# Editing a minibinder against virginiamycin B lyase

The target is virginiamycin B lyase from Peribacillus.

Target sequence: MGIKIDEYELLDIDSGPYGITDGKDGALWFTQHKANQIGRMTVNGEATHFVVPTPNAGVLSIISTTQADVWFTENRANKIGKLTVTGEIIEYTLPSPNSAPFGITEGHDEDIWFTEMNGNRIGLNFTIR

Starting binder: MSEERVIVVVEFDGDRVLFSVPADLSPETREAIFKEVLKRLGKNPKNYRVRYKGVDENGTEWYVAERI

Predicted starting complex, target first:
Amino acid sequence: MGIKIDEYELLDIDSGPYGITDGKDGALWFTQHKANQIGRMTVNGEATHFVVPTPNAGVLSIISTTQADVWFTENRANKIGKLTVTGEIIEYTLPSPNSAPFGITEGHDEDIWFTEMNGNRIGLNFTIR
Amino acid sequence: MSEERVIVVVEFDGDRVLFSVPADLSPETREAIFKEVLKRLGKNPKNYRVRYKGVDENGTEWYVAERI
Repeated sequence: MGIKIDEYELLDIDSGPYGITDGKDGALWFTQHKANQIGRMTVNGEATHFVVPTPNAGVLSIISTTQADVWFTENRANKIGKLTVTGEIIEYTLPSPNSAPFGITEGHDEDIWFTEMNGNRIGLNFTIR
Repeated sequence: MSEERVIVVVEFDGDRVLFSVPADLSPETREAIFKEVLKRLGKNPKNYRVRYKGVDENGTEWYVAERI
């Protein structure tokens, strides 16, 4: 009795999938680096995608939050992206240019923490209360 | 209350913490942000003094928190 590995091909040709996460909505969410898209796939294999507004953004890491939003890094575009539950993508430009955002995670109180690889910095996107 | 979100960037320099915050904030709002970020970093804001550091070559303004 060993580990069974099944492979599933994406219908998007050469999309360059990179980051993946389990979504709060029960689907798999992933970045499609070459296609400049965010992909979503249900357990039944139904797939959709969302085009990132900034072209050639270099999408890498992706998470799903407790609020079911999806957040991702735009490494080349120097932005953090948020895909809302209604399918809208909101982009946040980082204050220092060419910071190469890479890692991303959810903290307490809906905080979004991310790394800036080209600056030895940590970023925080949060709501002021 | 879901209000507008802000980005603060943090750089660590030894015992100092450098912050980049949005422009055009009132001093009161900026001070509140510094305290909230310090707390999230596991620090007690009462042990820190925050001062303006300057602008870097890219036009980004920086503040520094130093332990007192």

All structures and binding outcomes here are computed predictions, not laboratory measurements.

## Design 1

P22->V with E36->Q is expected to improve binding. On binder strand 2, proline has no lasting target contact, whereas valine reaches the target's nonpolar L94 and P95. On helix 1, glutamate only grazes target F126, while neutral glutamine rests against it. Either edit could explain the gain, and both enter the working design.

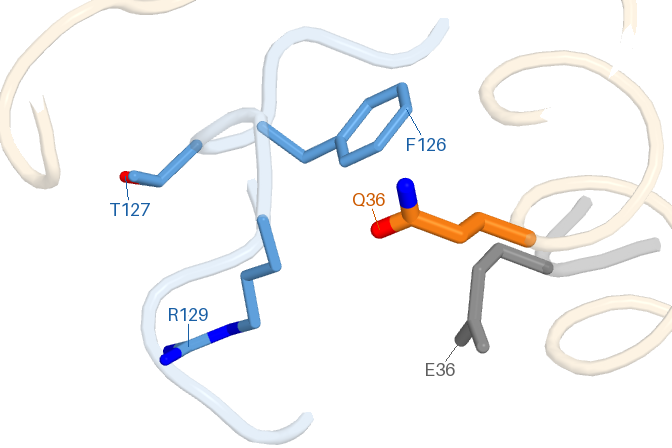
E36->Q near target F126, T127 and R129, with the old side chain gray, the new one orange and target residues blue. Only one of the repeated predictions is pictured each time, with dashes for its possible hydrogen bonds; some don't hold up in repeat predictions, and the text doesn't count them.

## Design 2

In the I7->S, Q36->R variant, predicted recognition of the target is poorer. Isoleucine on binder strand 1 touches target Y92, L94, P95, F114 and N125; serine offers only a hydrogen bond to N125. Arginine gains a salt bridge to target D111 and a hydrogen bond to the T127 backbone. The lost nonpolar contact may outweigh these additions.

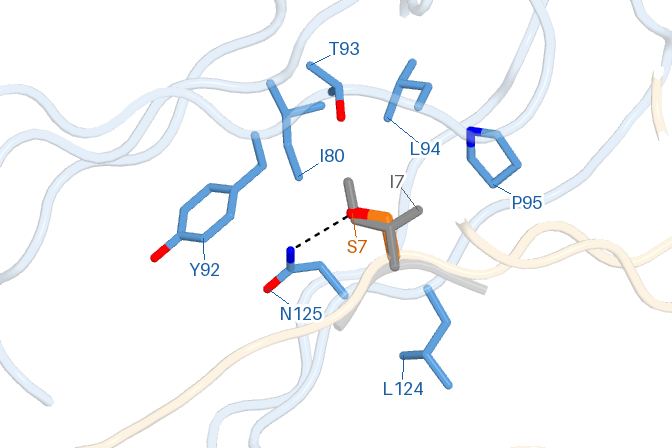
I7->S beside target Y92, L94, P95 and N125.

## Design 3

Q36->K, computed against the working design, is negative for binding. Lysine still leans on target F126, but binder R40 loses contact with that ring. A new positive charge one helical turn from R40 may unsettle it.

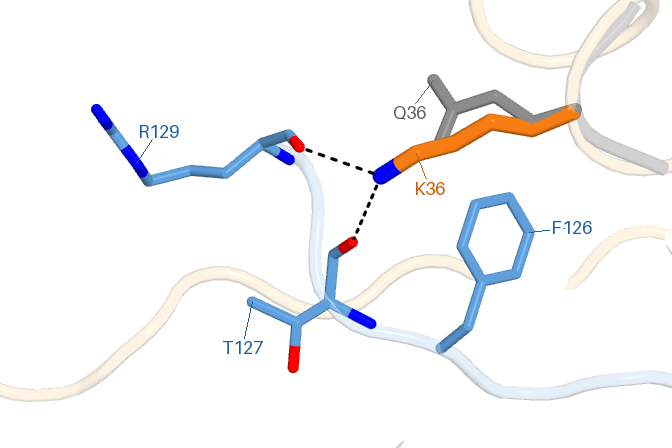
Q36->K near target F126, T127 and R129.

## Design 4

V9->L with I33->L is expected to weaken binding sharply. On strand 1, leucine keeps valine's partners, target P95, E116 and R121, and adds S96 and F114. On helix 1, leucine holds target F126 but loses I128. Crowding at binder position 9 or the lost helix contact could be responsible.

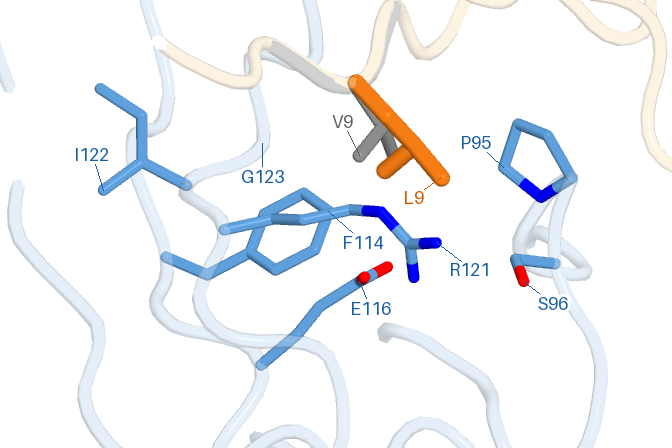
V9->L among target P95, S96, F114, E116 and R121.

## Design 5

In the V10->A variant, modelled recognition is intact. Both residues make the same backbone hydrogen bond from strand 1 to target I122, suggesting that valine's extra carbons contribute little. The working design keeps valine.

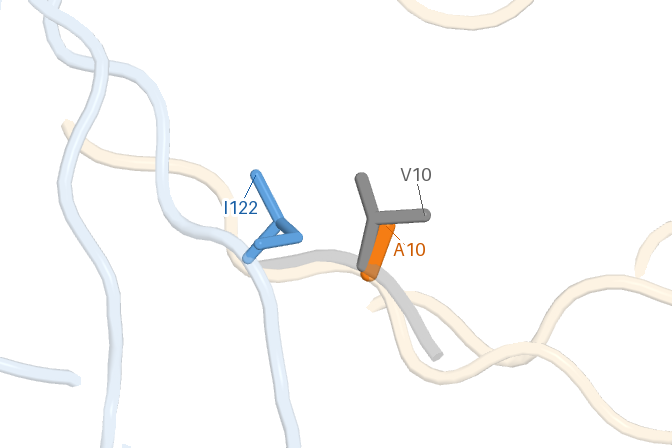
V10->A next to target I122.

## Design 6

Against the working design, E4->D computes as flat for binding and is not kept. This strand 1 residue pairs with target I128 through its backbone, which the shorter aspartate does equally well.

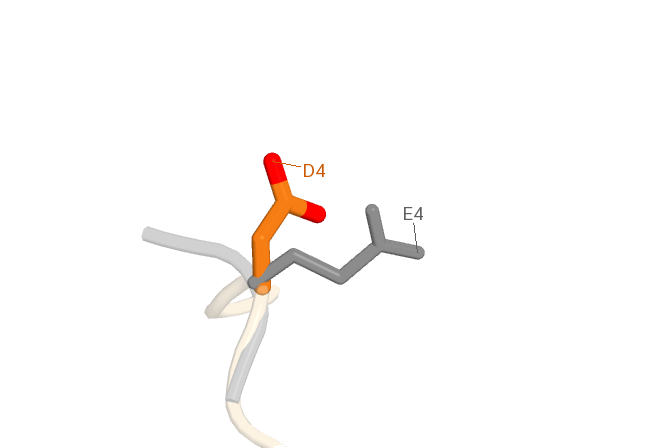
E4->D, with no target residue near enough to draw.

## Design 7

I7->Q is expected to weaken binding. Glutamine hydrogen-bonds to target N125 and the T93 backbone and still touches Y92, but gives up L94, P95 and F114. A long, flexible polar side chain seems a poor match for this largely nonpolar patch.

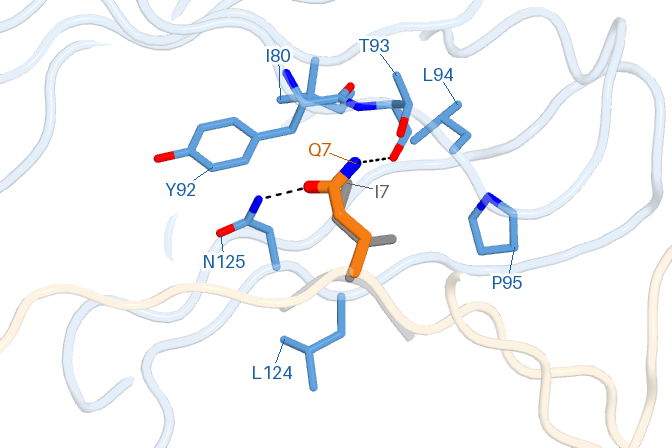
I7->Q beside target Y92, T93, L94, P95 and N125.

## Design 8

In the V8->S, I33->V variant, predicted recognition is poorer. Serine preserves strand 1's backbone bond to target L124, and valine still reaches target F126 and I128, so the contacts do not explain the decline. Serine's weaker preference for strands may contribute.

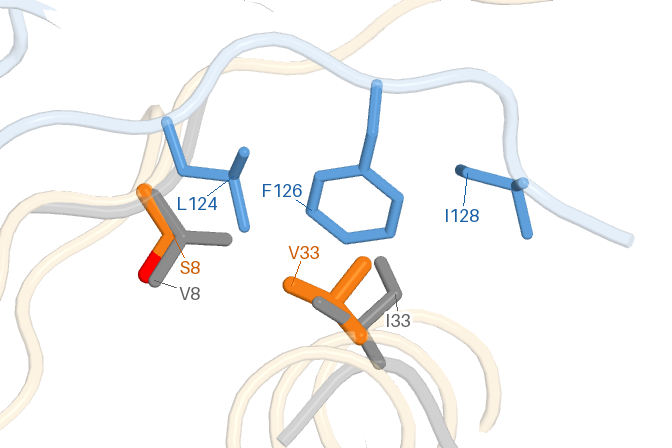
V8->S and I33->V near target L124, F126 and I128.

## Design 9

S2->G, computed against the working design, is neutral for binding and is set aside. Neither residue makes a persistent target contact from this loop at the binder's N-terminus.

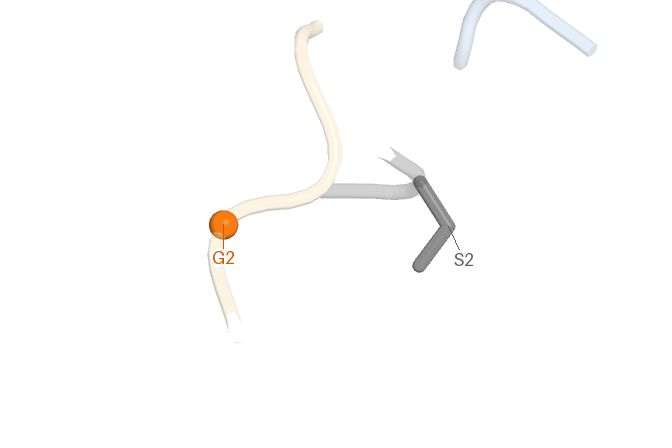
S2->G, with the old binder overlaid on the new pose and no target residue in drawing range.

## Design 10

V10->M is expected to improve binding. The backbone bond to target I122 remains, while methionine extends to target W113 and G123, and binder F12 gains contact with target I122. The longer, flexible nonpolar chain apparently reaches surface that valine and alanine cannot. M10 joins the working design.

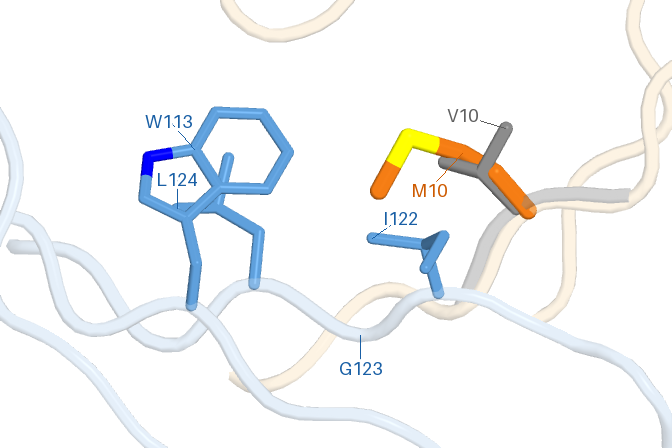
V10->M among target W113, I122, G123 and L124.

## Design 11

In the E3->R variant, modelled recognition is essentially unchanged. From the binder's opening loop, arginine still touches target T127, and adds contact with R129 and a hydrogen bond to the I128 backbone. These bring no evident benefit, so glutamate stays.

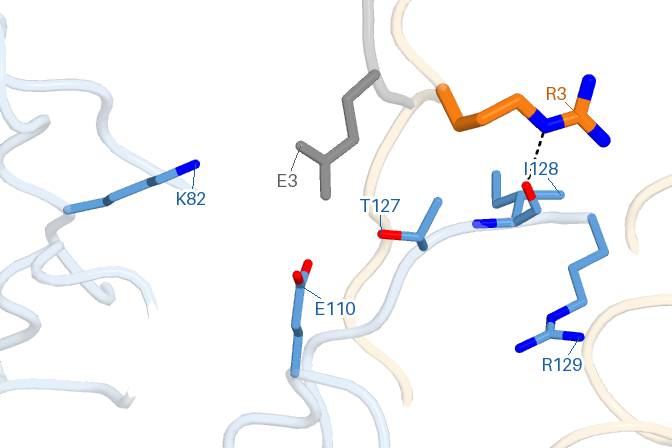
E3->R near target E110, T127, I128 and R129.

## Design 12

I7->W with Q36->F, computed against the working design, is strongly negative for binding. Tryptophan trades target L94 and P95 for W71 and I80, while binder R5 loses target W71, suggesting that the bulky ring displaces it. Phenylalanine keeps target F126 but cannot make glutamine's hydrogen bond to the R129 backbone. Either edit may contribute.

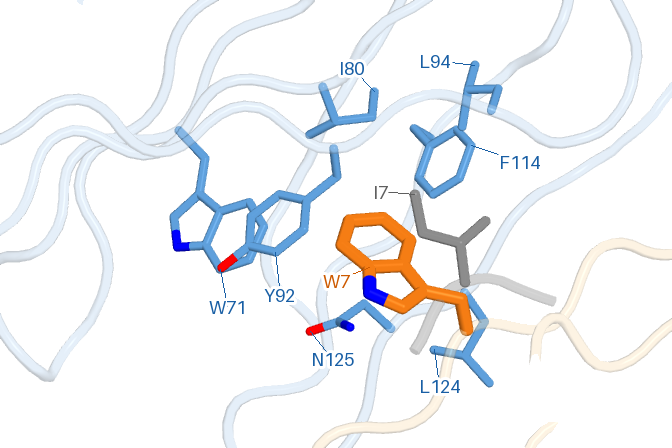
I7->W among target W71, I80, Y92, F114 and N125.

## Design 13

E11->I with N58->M is expected to weaken binding greatly. Strand 1 position 11 still meets target R121, and loop position 58 still meets target P97. Binder T60 loses its hydrogen bond to target S96, and binder M10 loses target G123. Removing an acid beside the target's arginine may hurt, but the contacts hardly explain so large a drop.

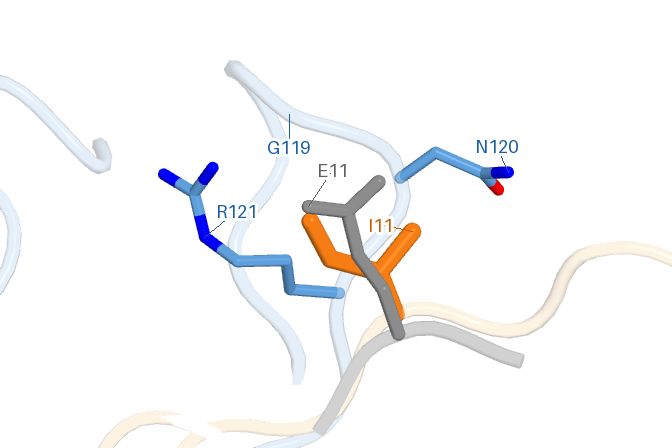
E11->I near target G119, N120 and R121.

## Design 14

In the E4->K variant, predicted recognition is intact. Lysine, like glutamate, lies against target I128 and pairs with its backbone. Charge appears to matter little here, and the edit is not carried forward.

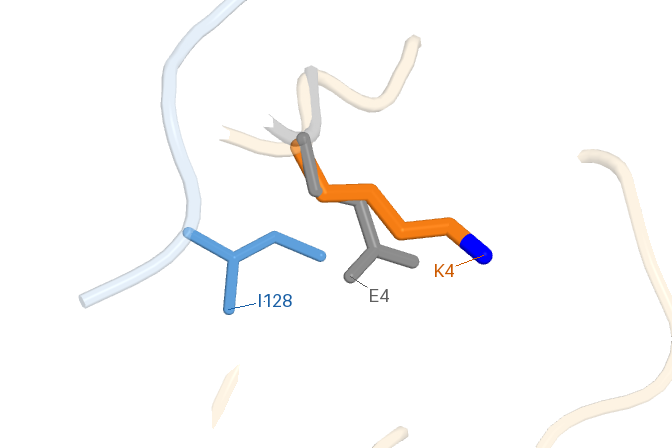
E4->K next to target I128.

## Design 15

Against the working design, L41->H with N58->S computes as negative for binding. On helix 1, histidine only brushes target W113, as leucine does, and serine retains asparagine's contact with target P97. The contacts leave this loss unexplained.

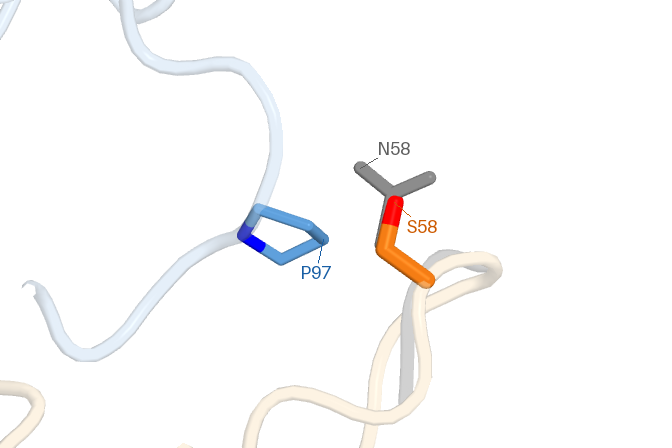
N58->S next to target P97.

## Design 16

V8->L with T60->V is expected to weaken binding. Leucine adds side-chain contact with target L124 and F126, but binder I7 loses target Y92 and P95, perhaps because the strand shifts. On strand 4, valine lacks threonine's hydroxyl, and the hydrogen bond to target S96 disappears. The two effects cannot be separated.

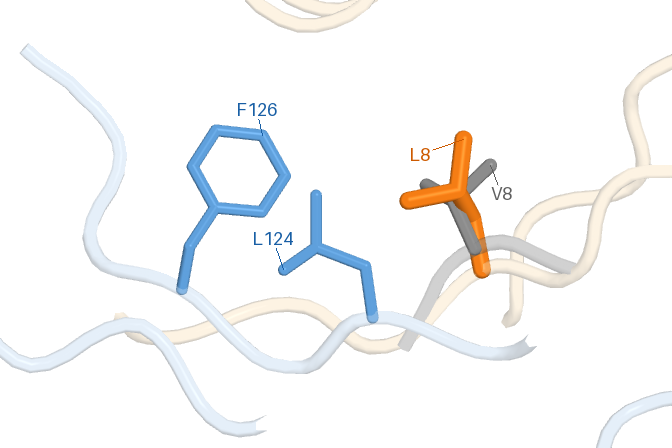
V8->L beside target L124 and F126.

## Design 17

In the E4->Y, I7->T variant, predicted recognition is better. Tyrosine keeps glutamate's contacts with target I128. Threonine gives up target Y92, L94 and P95 but holds F114 and hydrogen-bonds to N125. Binder E3 also gains a salt bridge to target R129.

Unlike serine or glutamine, threonine shares isoleucine's strand-favoring beta branch, which may explain why it is accommodated. Neither edit is tested alone, and both enter the working design.

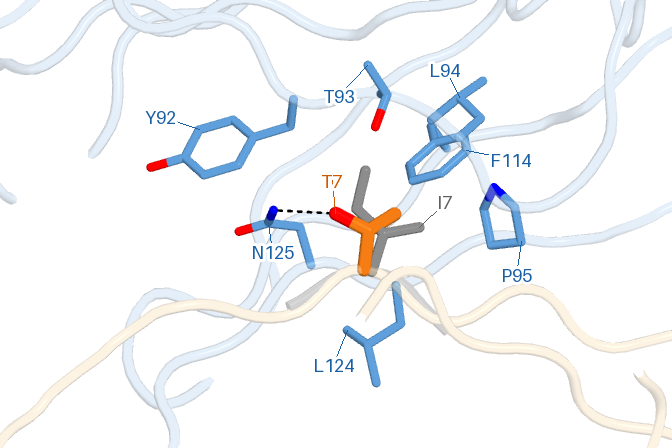
I7->T among target Y92, L94, P95, F114 and N125.

## Design 18

E3->K with T7->W, computed against the working design, is strongly negative for binding. Lysine replaces the salt bridge to target R129 with neighboring positive charges. Tryptophan loses the hydrogen bond to target N125 and reaches W71, I80 and Y92, while binder R5 loses target W71 and Y92. Since arginine is tolerated at position 3 in design 11, tryptophan's bulk is the likelier cause.

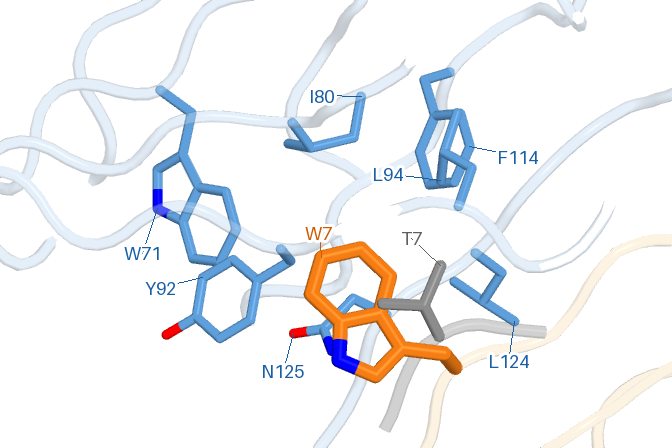
T7->W among target W71, I80, Y92, F114 and N125.

## Design 19

V9->I with L41->F is expected to weaken binding severely. In the working design, V9 nestles among target P95, F114, E116 and R121, and binder L41 touches target W113. The variant cannot be placed reliably, so its contacts are unknown. Both edits add bulk, making crowding a possibility.

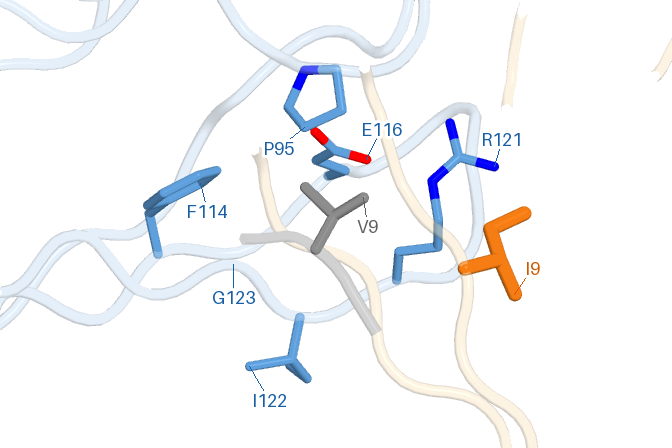
V9->I, overlaid on the earlier pose, near target P95, F114, E116 and R121.

## The final design

Design 17 is the best overall, carrying E4->Y, I7->T, V10->M, P22->V and E36->Q. It is predicted to bind far better than the starting binder, with a confidently modelled interface.

Final binder: MSEYRVTVVMEFDGDRVLFSVVADLSPETREAIFKQVLKRLGKNPKNYRVRYKGVDENGTEWYVAERI

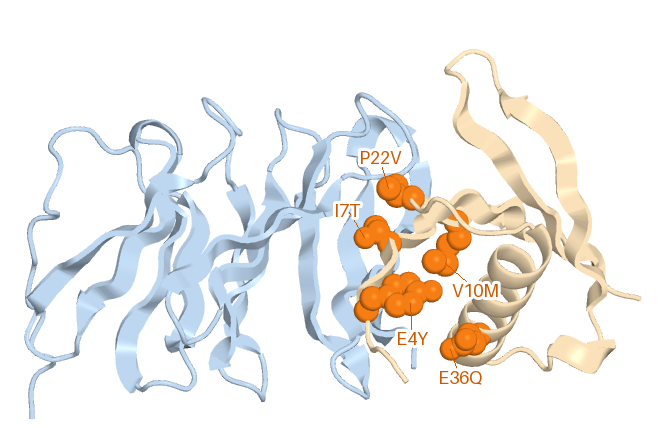
The final complex, with the target pale blue, the binder pale orange and side chains that differ from the start as orange spheres.

## What this target wants

The predictions favor a binder strand that pairs with the target's own, with backbone hydrogen bonds from binder positions 4, 6, 8 and 10 to target I128, F126, L124 and I122.

Along the binder strand, they favor a long nonpolar methionine at 10, reaching target W113; this is the only gain isolated to one edit. Position 7 appears to suit beta-branched threonine or isoleucine against target F114. Valine remains the best-supported choice at 8 and 9, while position 4 accepts varied side chains.

Around the strand, the favored design sets binder V22 against target L94 and P95, and binder I33, Q36 and V37 around target F126. Binder R5 hydrogen-bonds to target N125 and T127, and binder E3, E11 and R40 form salt bridges with target R129, R121 and D111, respectively.

The predictions disfavor glutamine at binder position 7 and lysine at 36. On the evidence of paired edits only, they also caution against tryptophan or serine at 7, larger residues at 9, and replacing E11, L41, N58 or T60. Added contacts alone do not ensure better predicted binding, particularly when a neighboring residue loses its own.